# Substitutions in an antibody Fv against a glutaredoxin domain-containing protein

The target was a glutaredoxin domain-containing protein from Chloroflexota: MDRELVMYVRDSYCPGVALARDLLTRYQIPYREVSIDSDPANADRLKAWTHGYSVPTLILAHPGADTPYTDFLPRPTDRSIKGYDRGPMITEPNNRDLENWLHKNGFLDKPYSR

The starting Fv, with VH and VL each numbered sequentially: VH: QVQLQQSGPRLVRPSQTLSLTCAISGDSVSNVRVSWSWIRQSPSRGLEWLGRTFYVNKWTNYYAVSVKSRITVNPDTSRNQFTLQLNSVTPEDTALYYCARAARIIARIFVFDYWGQGTLVTVSS VL: QSALTQPASVSGSPGQSITISCTGTSSDLGDWAYVSWYQQHPDKAPKVLLYDVDKRPSGVSSRFSGSKSGNTASLTISGLQAEDQADYHCSSQPDPLRWVFGGGTKLTVL

This is the structural model for those sequences.
Amino acid sequence: MDRELVMYVRDSYCPGVALARDLLTRYQIPYREVSIDSDPANADRLKAWTHGYSVPTLILAHPGADTPYTDFLPRPTDRSIKGYDRGPMITEPNNRDLENWLHKNGFLDKPYSR
Amino acid sequence: QVQLQQSGPRLVRPSQTLSLTCAISGDSVSNVRVSWSWIRQSPSRGLEWLGRTFYVNKWTNYYAVSVKSRITVNPDTSRNQFTLQLNSVTPEDTALYYCARAARIIARIFVFDYWGQGTLVTVSS
Amino acid sequence: QSALTQPASVSGSPGQSITISCTGTSSDLGDWAYVSWYQQHPDKAPKVLLYDVDKRPSGVSSRFSGSKSGNTASLTISGLQAEDQADYHCSSQPDPLRWVFGGGTKLTVL
């Protein structure tokens, strides 16, 4: 309730961003987009978090903020960052990972349907 | 508190466009926690949800399959209202039309908590 | 016709219990569907009576209860009173995007 869903994107087409947009819209989950192409500070934050420019990256932030509301797990060393639940952050999730992350964080009341 | 006031004509000729307006007070049409719908009621079909508009990051609309080819629901942020346009009407579109707000109760569950007063629209030559 | 099937009418005497059924397909009323019931008095807009099958909003009497089994939802009104005479509508939200409704049931209290 006191957290805002923020999605880091870029201006050019990205299939992963398109899928995340569709899922958030289908569930009517309010979110704000942050473009890494429009402001270098956004790109710098994403690079620090992912060691790349990996979009989409979704965070939970205090309202109006562009950074996570609480501490997040470091990048994993033994698996891909894609779909890895870092607490208030998830990078390049597939639909199932995103639904599970949203459910864990109180944005959905039913997990991925069987 | 929240009130929905409907306006629009009560008689429409076949093949014309049915247009209705729902003015909102006590809430914003841009409220990201609710959505705005049109619902109609007839003796033969009961209540029938027609479509919704809502804002999460951009304006988005979803329509019932039965009317999808003929319906448009438009928000108007400057007047704090939303409209229904139903094209190519026939006598089967004769119904009592309601606008309604759907509010999120928990997670994905929305209920229609505020309704307009209803507008009986007759489609007849 | 309507996506959900309800009896056109039911009747009961004061003090009795009545049940109104609402049946649909698996896609409309299956395990993932959120079911609501609306009460509508003559010349009034519907008012939410139950949501999520059996949950009552503040101010709704415990005489109203709901259940769902398979593709059938039920509204039960116990201790029937004259003011319960109204139309009753079931609704399903099979997914977050849309709603479907039953044809409605007219309850007469005799």

All structures and outcomes below came from computational prediction, and none was measured in an experiment.

## Trial 1: VL tryptophan 32 to threonine

Changing VL tryptophan 32 to threonine was predicted to be tolerated. The tryptophan had only grazed target Pro111, Ser113 and Arg114, and threonine made no lasting contact, so there was apparently little to lose. The starting design remained the running best.

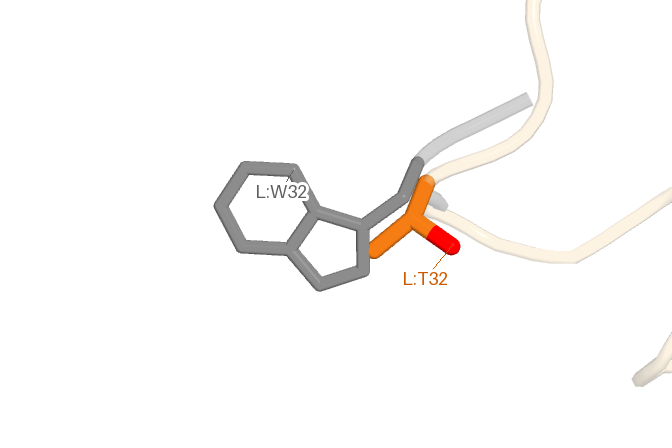
VL tryptophan 32 to threonine, with the old side chain (gray) overlaid on the new (orange) and no target residue (blue elsewhere) near enough to draw. Each close-up shows one of several predicted models, with close polar atoms joined by dashes; the description keeps to bonds found in a majority of the models.

## Trial 2: VH arginine 33 to tryptophan and arginine 108 to threonine

Together, VH arginine 33 to tryptophan and arginine 108 to threonine were predicted to be advantageous, and both were carried forward. VH Trp33 rested against target Pro30, where arginine had made no steady contact.

VH Thr108 kept its predecessor's contact with target Tyr27, added Leu108, and hydrogen-bonded to Asp109 through both backbone and side chain. A short hydroxyl-bearing residue may let the loop approach that carboxylate, though this trial did not separate the substitutions.

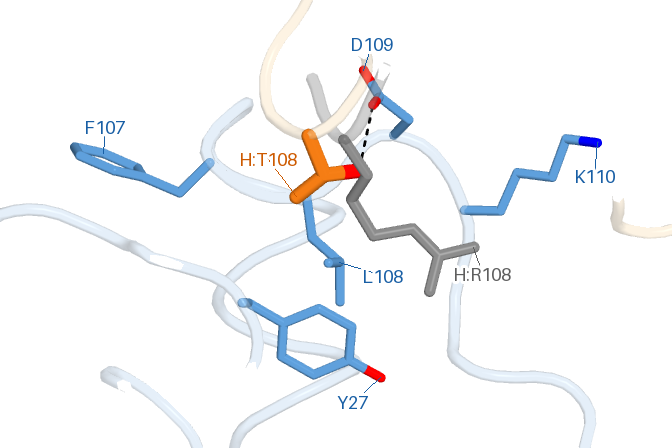
VH arginine 108 to threonine, with target Tyr27, Leu108 and Asp109.

## Trial 3: VH alanine 102 to leucine and VL tryptophan 32 to aspartate

Pairing VH alanine 102 to leucine with VL tryptophan 32 to aspartate was predicted to be tolerated, leaving the running best unchanged. Neither residue at VH 102 engaged the target. VL Asp32 exchanged packing against target Lys110 and Ser113 for a backbone hydrogen bond to Lys110, possibly an even trade.

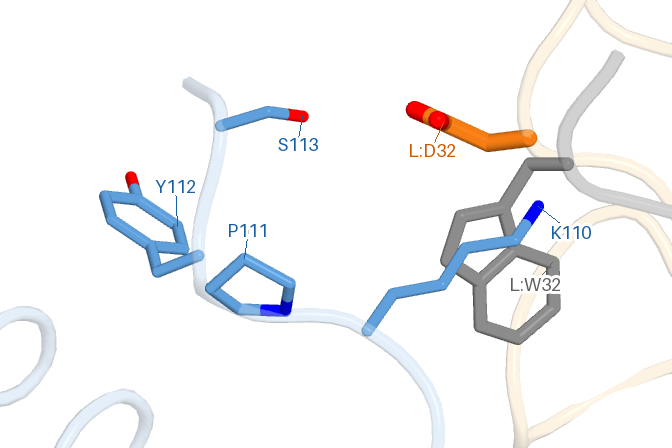
VL tryptophan 32 to aspartate, beside target Lys110 through Ser113.

## Trial 4: VL leucine 97 to alanine

The prediction for VL leucine 97 to alanine was advantageous, giving a new running best. Leucine had pressed against target Arg26, which alanine hardly reached. Elsewhere, VH Thr108 gained a hydrogen bond to the backbone of target Asp109. Removing bulk may have let the neighboring loops settle better.

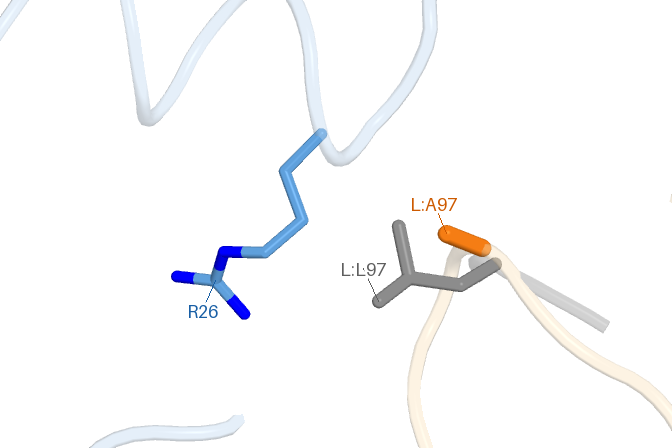
VL leucine 97 to alanine, next to target Arg26.

## Trial 5: VH isoleucine 106 to arginine

VH isoleucine 106 to arginine was predicted to be advantageous and was retained. Both side chains lay against target Asp109, but arginine also formed a salt bridge with it. A flexible polar residue probably suited this charged spot better than a hydrocarbon.

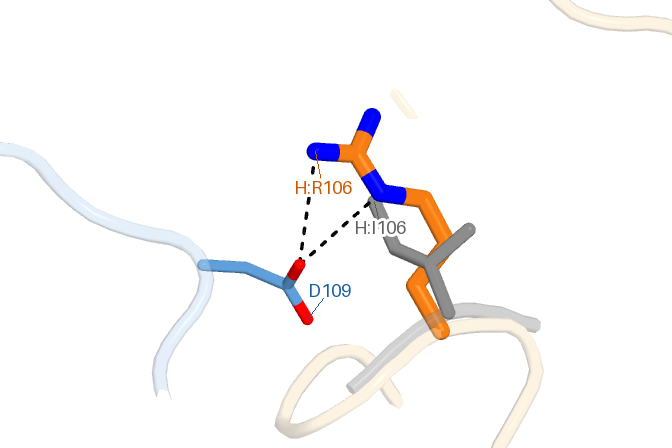
VH isoleucine 106 to arginine, with target Asp109.

## Trial 6: VH alanine 107 to threonine and VL alanine 97 to tyrosine

Combining VH alanine 107 to threonine with VL alanine 97 to tyrosine was predicted to be severely damaging, and neither was kept. VH Thr107 added hydrogen bonds to target Asp109 but lost contact with Leu108, while VH Thr108 lost target Ile29. VL Tyr97, like alanine, only brushed target Arg26. Either larger residue might have displaced the loops, outweighing the added bonds.

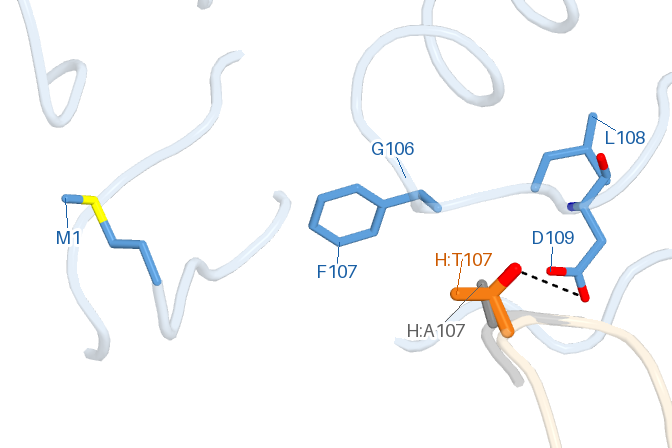
VH alanine 107 to threonine, near target Phe107, Leu108 and Asp109.

## Trial 7: VH valine 56 to methionine and threonine 108 to tyrosine

A strongly damaging effect was predicted for VH valine 56 to methionine with threonine 108 to tyrosine, so the running best stood. VH Met56 spread beyond target Gln28 and Tyr31 to Thr25, Ile29 and Pro30. VH Tyr108 lost contact with target Tyr27 and Ile29, along with threonine's hydrogen bonds to Asp109. Those losses were a plausible cause, although methionine may have contributed.

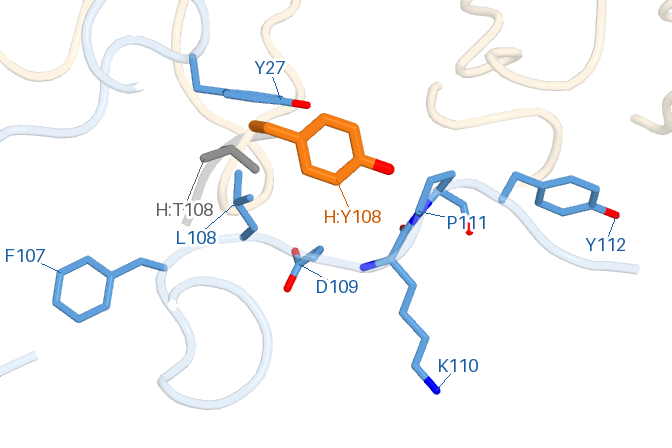
VH threonine 108 to tyrosine, with target Tyr27, Leu108 and Asp109.

## Trial 8: VH arginine 106 to phenylalanine and VL tyrosine 34 to tryptophan

VH arginine 106 to phenylalanine plus VL tyrosine 34 to tryptophan was predicted to be damaging and was dropped. Both new rings touched target Asp109. However, VH Phe106 could not form the salt bridge, and VL Trp34 lacked tyrosine's hydrogen bonds to the target backbone at Asp109 and Lys110. Either polar loss could have mattered.

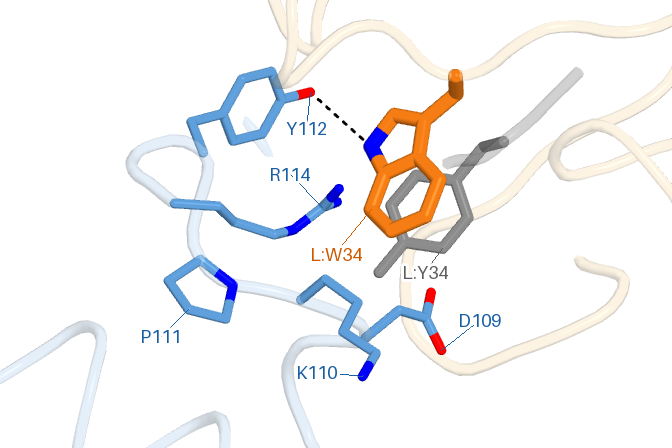
VL tyrosine 34 to tryptophan, beside target Asp109 and Lys110.

## Trial 9: VH phenylalanine 54 to serine

Changing VH phenylalanine 54 to serine was predicted to be highly damaging, so phenylalanine stayed. Its ring had covered target Thr25 and Gln28, whereas serine scarcely reached Gln28. That glutamine gained a hydrogen bond with VH Ser35 but lost those with VH Arg52 and the backbones of VH Val32 and Val34. The ring may have held it in position.

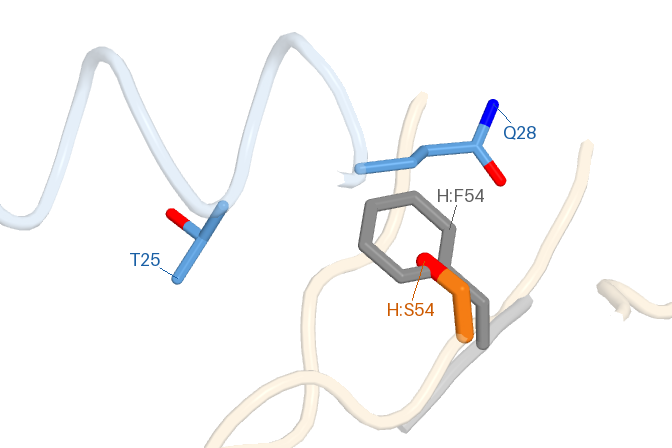
VH phenylalanine 54 to serine, with target Thr25 and Gln28.

## Trial 10: VH arginine 106 to glutamate and isoleucine 109 to tyrosine

Made together, VH arginine 106 to glutamate and isoleucine 109 to tyrosine were predicted to be tolerated, and the running best was unchanged. VH Glu106 replaced the salt bridge with a like charge near target Asp109. Meanwhile, the backbone of VH Tyr109 hydrogen-bonded to that aspartate, and VL Trp32 gained hydrogen bonds to target Lys110 and Pro111. These may have offset the repulsion, or the sign of the charge may have mattered little.

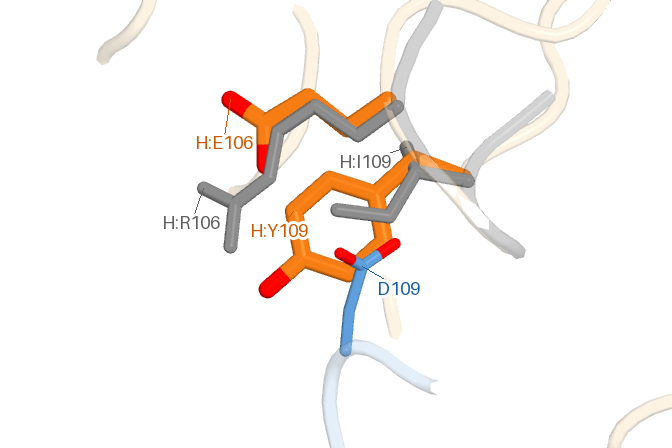
VH arginine 106 to glutamate and isoleucine 109 to tyrosine, around target Asp109.

## Trial 11: VH valine 56 to phenylalanine

For VH valine 56 to phenylalanine, the predicted effect was severely damaging, and valine was kept. The ring reached target Ile29 and Pro30 but gave up Tyr31, whose backbone also lost its hydrogen bond with VH Asn57. The extra bulk probably pushed this loop out of place.

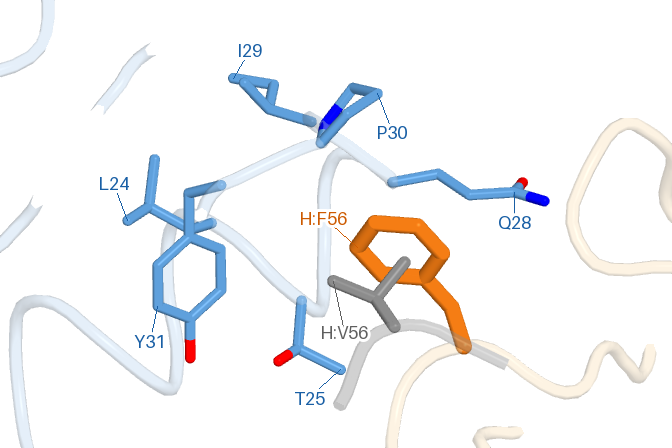
VH valine 56 to phenylalanine, alongside target Gln28 through Tyr31.

## Trial 12: VH threonine 108 to arginine

Reverting VH threonine 108 to arginine was predicted to be strongly damaging and was not adopted. Arginine touched only target Tyr27, losing Ile29, Leu108 and the hydrogen bonds to Asp109. The backbone bond from VH Ala107 to that aspartate also disappeared. This single substitution isolated the value of threonine, suggesting that close fit mattered more here than positive charge.

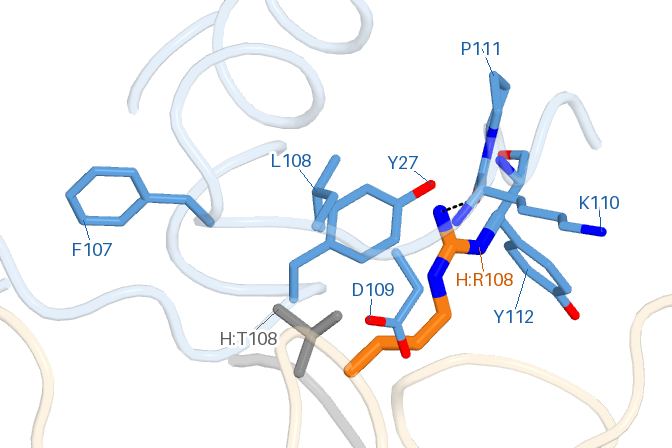
VH threonine 108 to arginine, with target Tyr27, Leu108 and Asp109.

## Trial 13: VH phenylalanine 110 to threonine and VL tyrosine 34 to tryptophan

A damaging outcome was predicted for VH phenylalanine 110 to threonine with VL tyrosine 34 to tryptophan, and both were discarded. VH Thr110 lost the ring's contact with target Gln28. VL Trp34 lay against target Tyr27 and Lys110 without tyrosine's hydrogen bonds. Its presence in trial 8 as well made it suspect, but it was never tested alone.

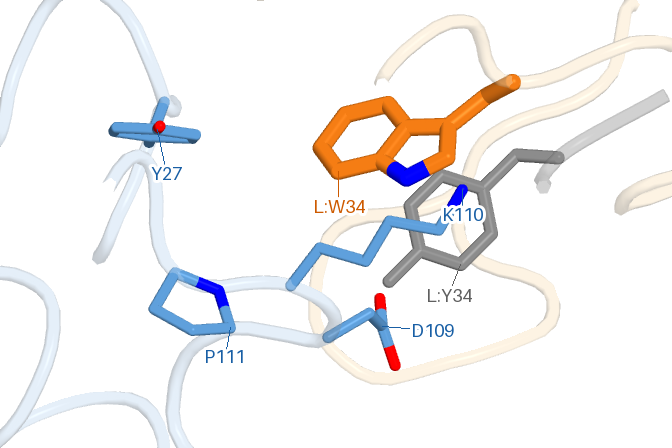
VL tyrosine 34 to tryptophan, near target Tyr27, Asp109 and Lys110.

## Trial 14: VL glutamine 93 to tryptophan and alanine 97 to threonine

VL glutamine 93 to tryptophan and alanine 97 to threonine were jointly predicted to be advantageous and entered the running best. Their own contacts did not explain why: VL 93 stayed clear of the target, and VL 97 still only skimmed target Arg26. The effect may have been indirect, since VL Asp95 now met target Tyr112 and the VL Trp32 backbone hydrogen-bonded to target Lys110.

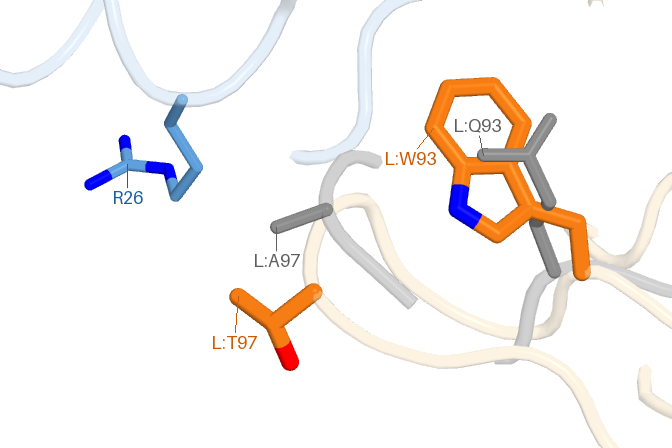
VL glutamine 93 to tryptophan and alanine 97 to threonine, with target Arg26.

## Trial 15: VH alanine 107 to methionine and VL tryptophan 93 to glutamine

Combining VH alanine 107 to methionine with VL tryptophan 93 to glutamine was predicted to be advantageous, and both were carried forward. VH Met107 preserved the contact with target Phe107 and the backbone bond to Asp109 while also reaching target Met1. Its flexible, nonpolar side chain plausibly suited this hydrophobic patch. The restored VL Gln93 made no steady contact, though an indirect contribution remained possible.

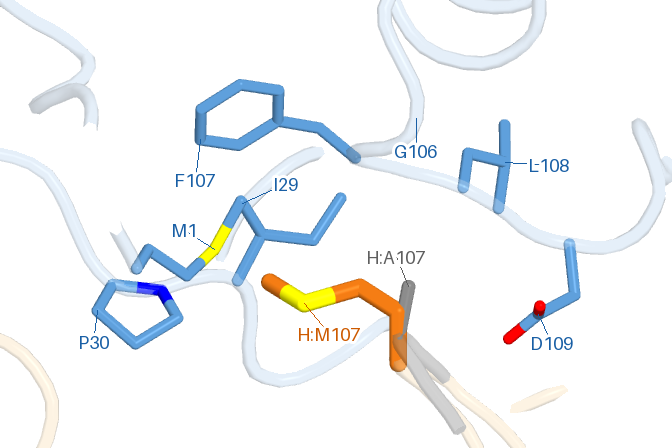
VH alanine 107 to methionine, among target Met1, Phe107 and Asp109.

## Trial 16: VH serine 35 to methionine

The prediction for VH serine 35 to methionine was highly damaging, so serine remained. Methionine pressed on target Gln28, which serine had only grazed, and the glutamine lost its hydrogen bonds with the VH Val32 and Val34 backbones. VH Phe54 also lost target Thr25. Methionine probably took up space that the glutamine needed.

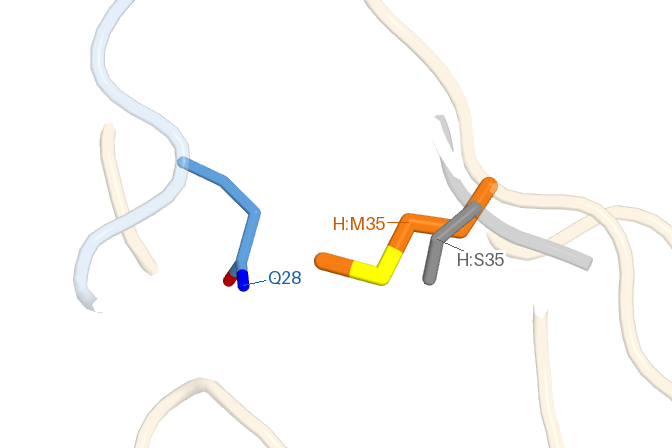
VH serine 35 to methionine, next to target Gln28.

## Trial 17: VH methionine 107 to serine

Changing VH methionine 107 to serine was predicted to be damaging, and the running best stood. Serine kept the contacts with target Phe107 and Asp109 and hydrogen-bonded to the Gly106 backbone, but no longer reached Met1. The new bond apparently did not repay the lost hydrophobic packing.

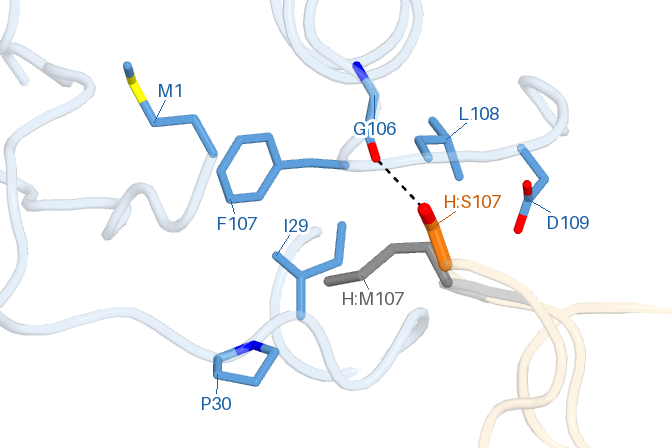
VH methionine 107 to serine, with target Met1, Gly106 and Phe107.

## The overall best design

The design from trial 15 ranked highest, with a confidently modelled interface and a large predicted advantage over the start. It differed from the start by VH Trp33, Arg106, Met107 and Thr108, and VL Thr97.

Its sequence was: VH: QVQLQQSGPRLVRPSQTLSLTCAISGDSVSNVWVSWSWIRQSPSRGLEWLGRTFYVNKWTNYYAVSVKSRITVNPDTSRNQFTLQLNSVTPEDTALYYCARAARIRMTIFVFDYWGQGTLVTVSS VL: QSALTQPASVSGSPGQSITISCTGTSSDLGDWAYVSWYQQHPDKAPKVLLYDVDKRPSGVSSRFSGSKSGNTASLTISGLQAEDQADYHCSSQPDPTRWVFGGGTKLTVL

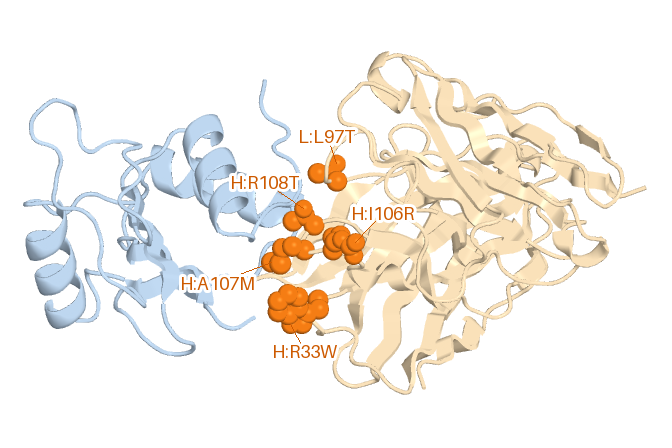
The final complex, with the target in pale blue, the binder in pale orange and side chains that differ from the start as orange spheres.

## What this target wants from a binder

The predictions favored an interface built around target Gln28 and Asp109. Gln28 was held by VH Arg52 and the backbones of VH Val32 and Val34, with VH Phe54 and Phe110 packed against it. This site favored an aromatic ring at VH 54 and compact residues at VH 35 and 56.

Near target Asp109, the preference was for a short hydrogen-bonding threonine at VH 108 and a long nonpolar residue at VH 107, reaching target Met1. Arginine outranked isoleucine at VH 106, but its salt bridge seemed dispensable and was absent from the final model. Tryptophan at VH 33 and tyrosine at VL 34 had support only from paired substitutions, while VL 97 appeared to prefer a small residue.

The predictions argued against crowding target Gln28, removing the ring at VH 54, or placing a large side chain at VH 108. Added contact was generally unfavorable when it cost the hydrogen bonds to target Gln28 or Asp109.